# Fitting a helical minibinder to a HEAT repeat surface

The site on this HEAT repeat domain-containing protein, from the FCB group, posed a problem of mixed chemistry. Exposed hydrophobic side chains lay among serines and charged groups, so a binder had to cover the greasy parts while compensating any polar groups it took away from water.

Target sequence: MDNNELIQLIRDKQWDDVIENILSCDDNEVFKFALSQKDCPEIIILDLWQALDPDVRILVAKHPNTPMSVLKSMVHSDNDPKVRRIASKSYHMRRRSD

Starting binder sequence: MEEEEKEERKKMRRAFRRAKQNLLKIMDILDAEIEDLEEEIMREREEGGEEEEEEMKELKRKLKILEILHRIMEMIMIAMFRIMRRMAQ

Here is the predicted structure of the unmutated complex.
């Protein structure tokens, strides 16, 4: 599937089609665009939270739909110190805002 | 033939997706147990005592086992990500 088609599916909120095709994409800009959407499904986040590009992982750490256990794993295990710092900030902010 | 291959890939993706959701549930359980053990270790350290040294050893052993299990779940999720990417290529 073409990257532009995938971006259009994201714009159109066709998340079932995005889920089906996003892992066939090698373009981090497509991943970042999906993660910039507030309604990005948890299942896509679970596909992308271990992406090679730390900028993709930073967007995962900031995303409201990212599970708390994923954030905790990123705090302790991510090899990028900026990712760890941002995941820690998100984790603690969510624990407070109950 | 082509339709059959497409359906098999769809089934595999759904199975992997379901497996990742279940691994996350296991990680949530492990995180809760680890947190409880860390709190118990802190409490035992503050109270001290001769008989509590053996209890402290057992608590630390349990914590280490749970941390290893949590790391294994993370490694499985990484492996699943790589496998799904290769199947999509």
């Amino acid at each position: 599937m073409d990257n532009n088609e995938l971006i259009q599916l994201i714009r159109d909120k066709q998340w079932d089609d995005v889920i089906e095709n996003i892992l066939s994409c090698d373009d981090n800009e497509v991943f970042k665009f999906a993660l910039s959407q507030k309604d990005c499904p948890e299942i896509i986040i679970l596909d992308l939270w271990q992406a090679l590009d730390p900028d993709v992982r930073i967007l995962v750490a900031k995303h409201p739909n990212t599970p708390m256990s994923v954030l905790k794993s990123m705090v302790h295990s991510d090899n990028d110190p900026k990712v760890r710092r941002i995941a820690s900030k998100s984790y603690h902010m969510r624990r407070r805002s109950d | 033939m082509e339709e059959e291959e497409k359906e098999e890939r769809k089934k595999m993706r759904r199975a992997f997706r379901r497996a990742k959701q279940n691994l996350l549930k296991i990680m949530d359980i492990l995180d809760a147990e680890i947190e409880d053990l860390e709190e118990e270790i802190m409490r035992e350290r503050e109270e001290g005592g001769e008989e509590e040294e053996e209890e402290m050893k057992e608590l630390k052993r349990k914590l280490k086992i749970l941390e290893i299990l949590h790391r294994i779940m993370e490694m499985i999720m990484i492996a699943m990500f790589r496998i799904m990417r290769r199947m999509a290529q």

The 89-residue binder laid two helices across the site, reaching from target Glu20 and Leu23, over Leu46 and Trp49, to Lys72 and Arg95. All structures and binding outcomes here were computed, not measured. Each mutant was made from the best design so far, called the reference, and compared with it.

## 1. Arg85→Tyr

Following Arg85→Tyr, the complex showed essentially unchanged predicted binding. On binder helix 2, the arginine had rested against target Leu23, hydrogen-bonded to its backbone and paired with Asp26. Tyrosine only grazed this region, but binder Gln89 picked up a hydrogen bond to the Leu23 backbone, perhaps compensating. The starting design remained the reference.

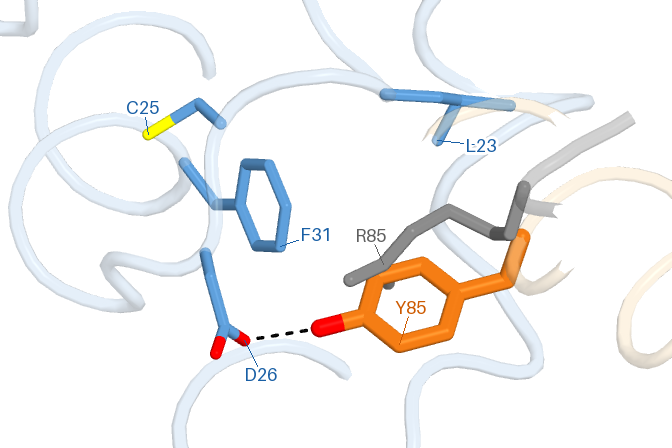
Arg85→Tyr, with the old side chain in gray, the new one in orange and target Leu23, Cys25 and Asp26 in blue. Each close-up shows one of several predicted models, with close polar atoms joined by dashes; the description keeps to bonds found in a majority of the models.

## 2. Phe81→Asn

Carrying Phe81→Asn, the binder was predicted to bind better than the reference. The helix 2 phenylalanine had leaned on target Asp47, whereas asparagine hydrogen-bonded to target Gln50 and the Leu46 backbone. An amide probably suited these polar surroundings better than a ring, even though binder Arg85 lost its salt bridge to target Asp26. The mutation was kept.

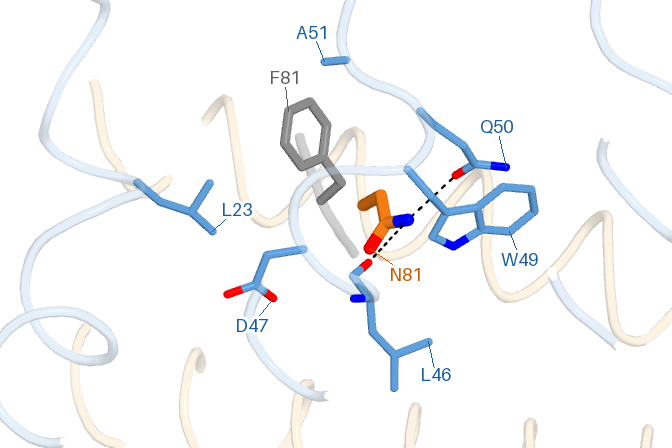
Phe81→Asn among target Leu46, Asp47 and Gln50.

## 3. His70→Phe

For the His70→Phe mutant, the computed strength of binding grew. Histidine, on helix 2, had scarcely reached target Ser73, but phenylalanine lay against Ser69, Lys72 and Ser73. Binder Asp31 also gained contact with target Ser69 and Lys72 and a hydrogen bond to Tyr91. The larger, nonpolar ring may have both covered more surface and helped seat helix 1. This mutant became the reference.

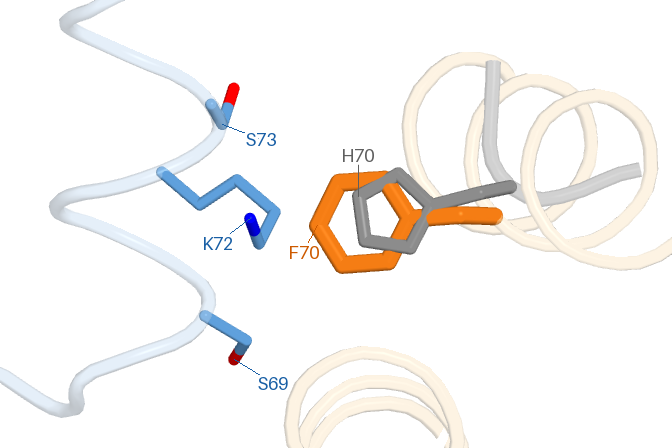
His70→Phe beside target Ser69, Lys72 and Ser73.

## 4. Leu24→Val/Ile72→Gly

After Leu24→Val/Ile72→Gly, the modelled complex showed improved binding. On helix 1, valine kept the leucine's contacts with target Leu46 and Pro67 but gave up Glu42, while binder Met27 came against target Ser69. Binder position 72, on helix 2, had no lasting target contact before or after. The shorter valine might have let helix 1 settle, but neither mutation was tested alone. Both were carried forward.

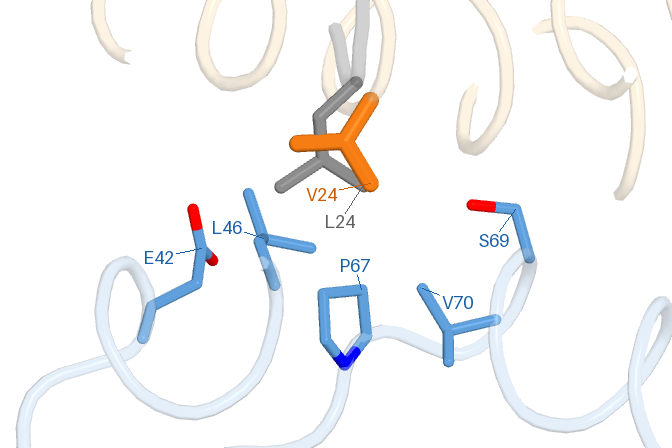
Leu24→Val near target Glu42, Leu46 and Pro67.

## 5. Glu74→Leu

With Glu74→Leu, the binder was about level with the reference in predicted binding. The helix 2 glutamate had hydrogen-bonded to target Ser73 and Ser77. Leucine still touched Ser73 and reached target Trp49, as did binder Ile78, while binder Phe70 slipped off target Lys72. This looked like an even exchange of polar for hydrophobic contact, and it was not adopted.

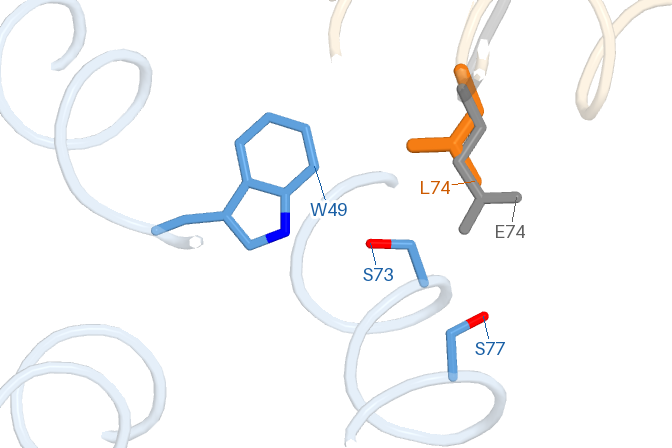
Glu74→Leu with target Trp49, Ser73 and Ser77.

## 6. Glu35→Ala

For Glu35→Ala, the expected binding strength persisted. This helix 1 glutamate had formed salt bridges with target Lys72 and Arg95 and lain against Tyr91, whereas alanine merely brushed Arg95. Exposed ion pairs often yield little more than they cost in desolvation, which may be why the loss was tolerated. The reference kept Glu35.

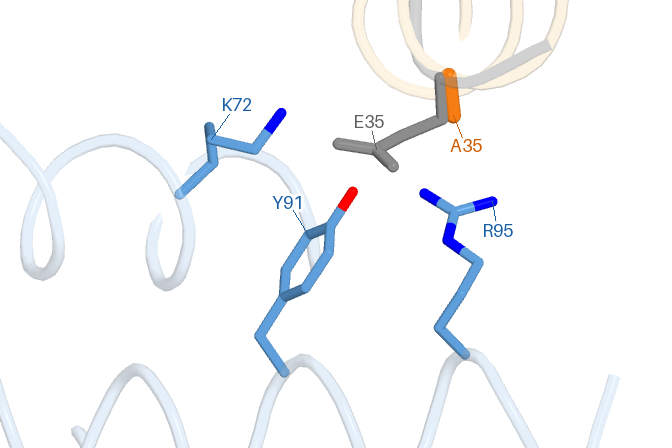
Glu35→Ala facing target Lys72, Tyr91 and Arg95.

## 7. Gln21→Arg

Following Gln21→Arg, computed binding stayed much the same, and the reference stood. Both side chains reached from helix 1 to target Ile43, presumably through their methylene groups, and the new charge found no partner. Nearby, binder Met77 gained contact with target Leu46 as binder Lys20 lost it.

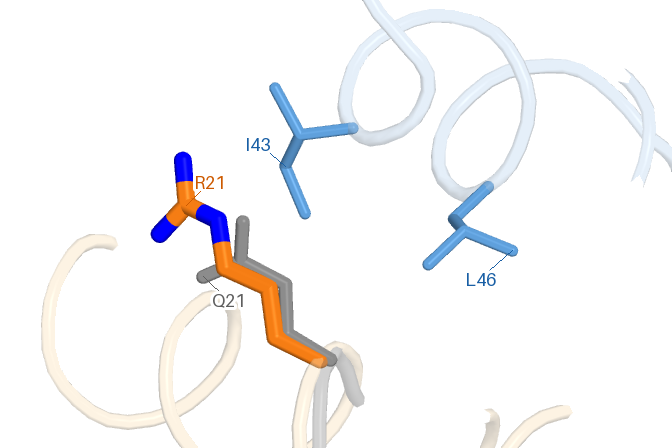
Gln21→Arg next to target Ile43 and Leu46.

## 8. Phe70→Lys

Bearing Phe70→Lys, the binder was predicted to bind less well than the reference. Lysine replaced the ring's contacts with hydrogen bonds to target Ser73 and the Ser69 backbone, and new contacts appeared farther along helix 2. On helix 1, however, binder Asp28 lost its bond to the Ser69 backbone, and Asp31 lost its salt bridge to target Lys72 and hydrogen bond to Tyr91. Removing the ring probably unsettled this network, and a positive charge beside Lys72 may have added to the cost. Phe70 stayed.

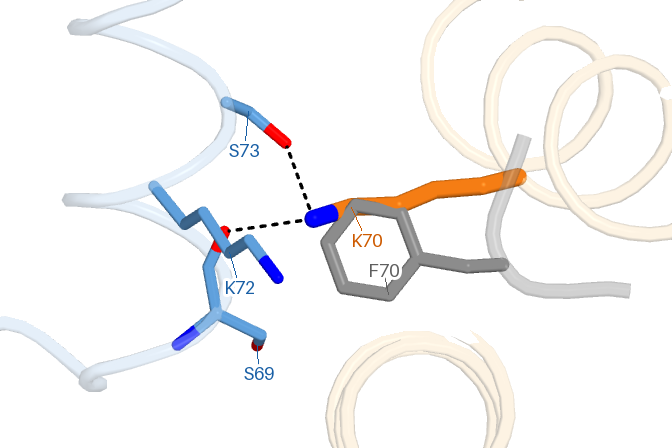
Phe70→Lys alongside target Ser69, Lys72 and Ser73.

## 9. Met84→Leu

In the Met84→Leu mutant, modelled affinity held steady. Methionine had extended from helix 2 onto target Leu23, which the shorter, branched leucine only skimmed. Binder Glu74 also lost its bond to target Ser77. Possibly offsetting this, binder Met77 met target Leu46, and binder Arg85 engaged target Leu23 and the Asp47 backbone. The mutation was not kept.

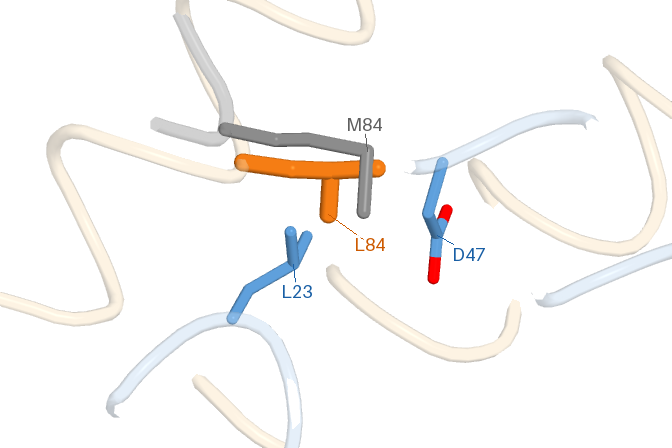
Met84→Leu near target Leu23 and Asp47.

## 10. Glu8→Arg/Glu67→Gln

After Glu8→Arg/Glu67→Gln, the complex showed no clear change in predicted binding. Neither position, on helices 1 and 2 respectively, engaged the target consistently in either form. Making the binder more positive at these sites apparently mattered little, and the reference was retained.

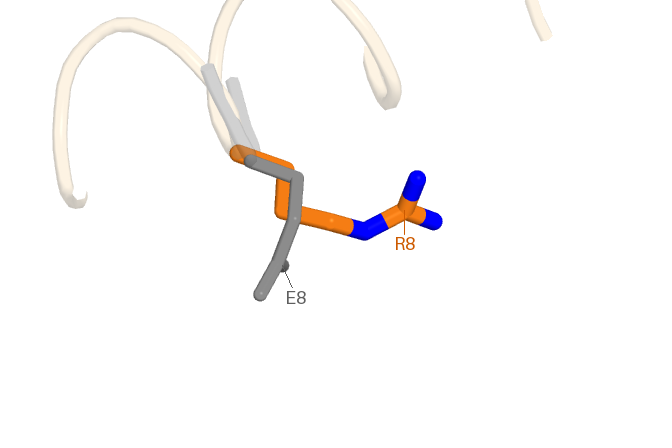
Glu8→Arg, with no target residue close enough to be drawn.

## 11. Glu53→Arg/Glu74→Leu

Carrying Glu53→Arg/Glu74→Leu, the binder roughly matched the reference in computed binding. Position 53, on helix 2, stayed out of the interface. Leu74 again traded hydrogen bonds to the target serines for contact with Trp49. Binder Ile78 joined it there while Met77 withdrew, and binder Phe70 lost touch with target Lys72. The result echoed Glu74→Leu alone, and neither mutation went forward.

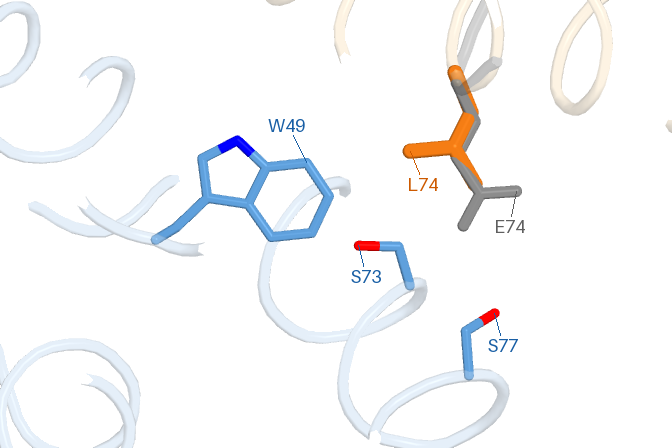
Glu74→Leu in the double mutant, with target Trp49, Ser73 and Ser77.

## 12. Arg85→Gln

For Arg85→Gln, predicted binding strength was maintained. In this reference the arginine made only glancing contact with target Gln50, and glutamine was similarly loose beside Asp47 and Gln50. There seemed to be little to lose at this end of helix 2, and the reference did not change.

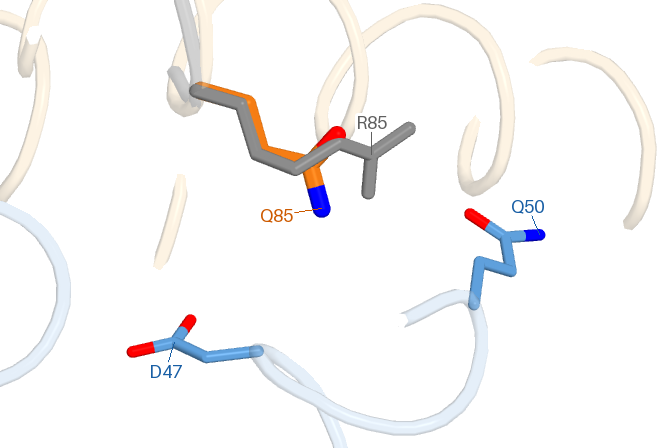
Arg85→Gln beside target Asp47 and Gln50.

## 13. Glu39→Asp

Following Glu39→Asp, the modelled complex bound about as well as before. The shorter acid on helix 1 preserved the salt bridge to target Arg95, although binder Asp36 lost its own. The cluster of binder acids around Arg95 was probably partly redundant. Glu39 was retained.

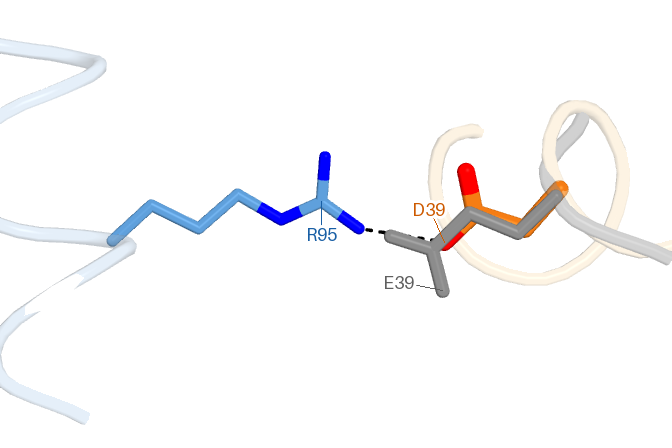
Glu39→Asp opposite target Arg95.

## 14. Phe70→Ala

With Phe70→Ala, the binder fell below the reference in predicted binding. A methyl group could not replace the ring against target Ser69 and Lys72. Binder Asp31 also lost close contact with target Ser69 and Tyr91, and binder Glu35 its salt bridge to Lys72. Since no charge had been introduced, the missing ring itself was the likely cause. The mutant was set aside.

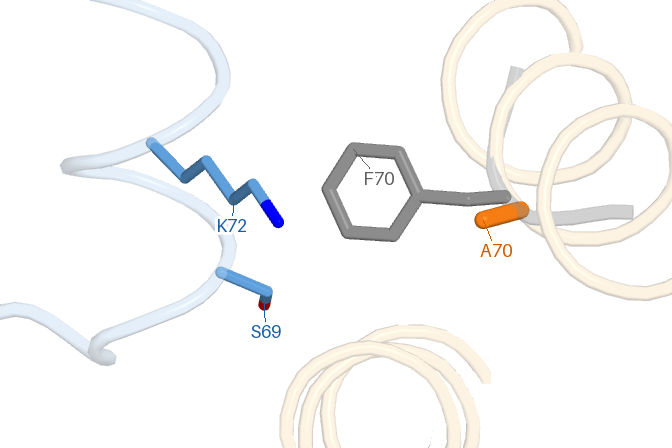
Phe70→Ala with target Ser69 and Lys72.

## 15. Phe70→Asn

For the Phe70→Asn mutant, computed binding strength shrank. Asparagine found no stable hold where the ring had covered target Ser69 and Lys72. Binder Asp31 parted from target Tyr91, and binder Glu35 again lost its pairing with Lys72. The substitution that had helped at binder position 81 thus hurt here, plausibly because this amide had no hydrogen-bond partner. The reference kept its phenylalanine.

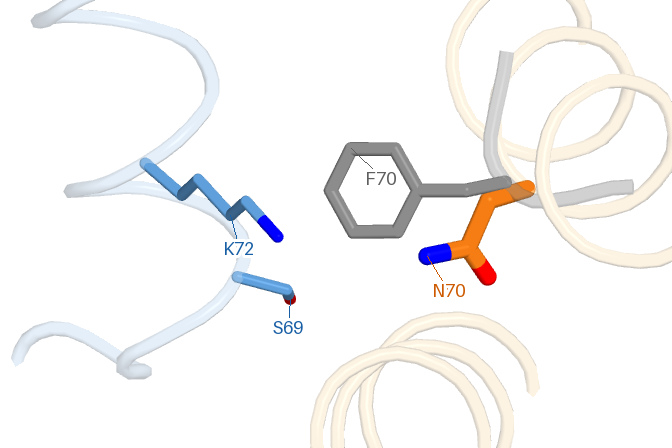
Phe70→Asn near target Ser69 and Lys72.

## 16. Asp31→Phe

After Asp31→Phe, the complex showed severely impaired predicted binding. The helix 1 aspartate had nestled against target Ser69, with a salt bridge to Lys72 and a hydrogen bond to Tyr91. Phenylalanine touched the same residues and target Met68, but could make neither polar bond. Binder Met27 lost contact with Ser69, binder Asp28 its bond to that serine's backbone, and binder Glu35 its bridge to Lys72. Lost charge and added bulk may both have contributed, and Asp31 stayed.

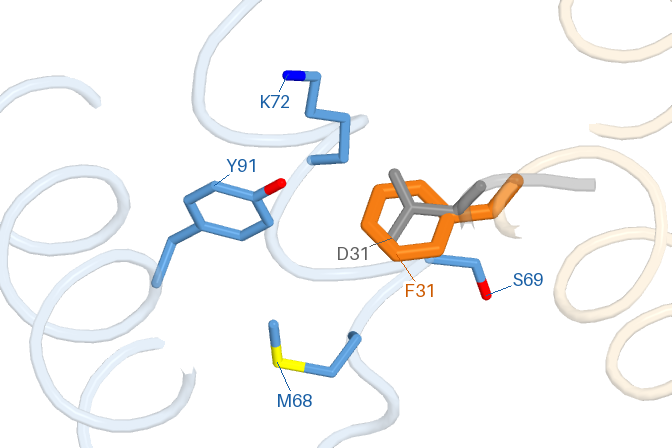
Asp31→Phe among target Met68, Ser69, Lys72 and Tyr91.

## 17. Asp31→Phe/Glu35→Gln

Carrying Asp31→Phe/Glu35→Gln, the binder was expected to bind far more weakly than the reference. The ring again lay against target Ser69, Lys72 and Tyr91 without the aspartate's polar bonds. Binder Gln35 hydrogen-bonded to Tyr91 but gave up the salt bridges to target Lys72 and Arg95. Binder Asp28 and Asp36 lost their links to the Ser69 backbone and Arg95, respectively. Given its effect alone, Asp31→Phe probably accounted for most of the drop. Neither mutation was kept.

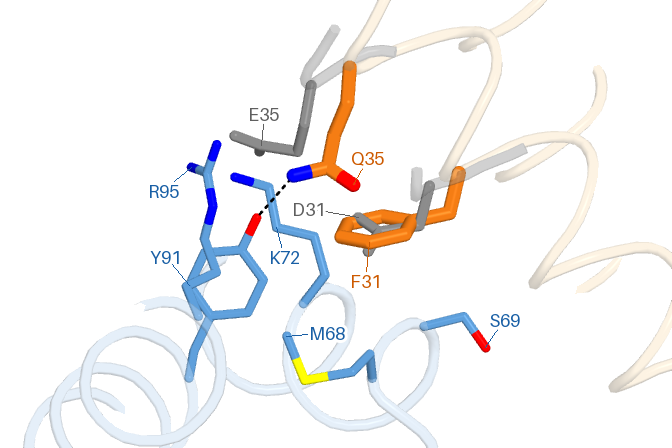
Asp31→Phe/Glu35→Gln with target Ser69, Lys72, Tyr91 and Arg95.

## The resulting design and what the target asks of a binder

The best design was mutant 4, which carried Leu24→Val/His70→Phe/Ile72→Gly/Phe81→Asn. It was predicted to bind far better than the starting design, and its interface was modelled with confidence.

Final binder sequence: MEEEEKEERKKMRRAFRRAKQNLVKIMDILDAEIEDLEEEIMREREEGGEEEEEEMKELKRKLKILEILFRGMEMIMIAMNRIMRRMAQ

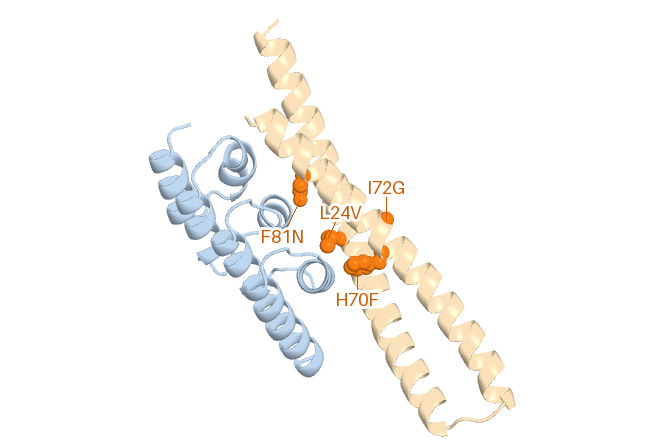
The final complex, with the target in pale blue, the binder in pale orange and the side chains that differ from the start as orange spheres.

The predictions were most sensitive around target Ser69, Lys72 and Tyr91. There they favored a small acid at binder position 31, bonded to the lysine and tyrosine, and a phenyl ring at position 70, covering the serine and lysine. Near target Gln50 and the Leu46 backbone, they preferred a hydrogen-bonding amide at binder position 81. Valine at position 24 fitted against target Leu46 and Pro67, although its benefit could not be separated from that of binder Gly72.

Binder positions 21, 35, 39, 74, 84 and 85 tolerated the replacements tried in single mutants, without predicted gain. Other contacts, including those of binder Arg17, Lys20, Asp28 and Met77, were never tested directly. The predictions argued against a bulky nonpolar ring at binder positions 31 and 81, and against a small, polar or positively charged side chain at position 70.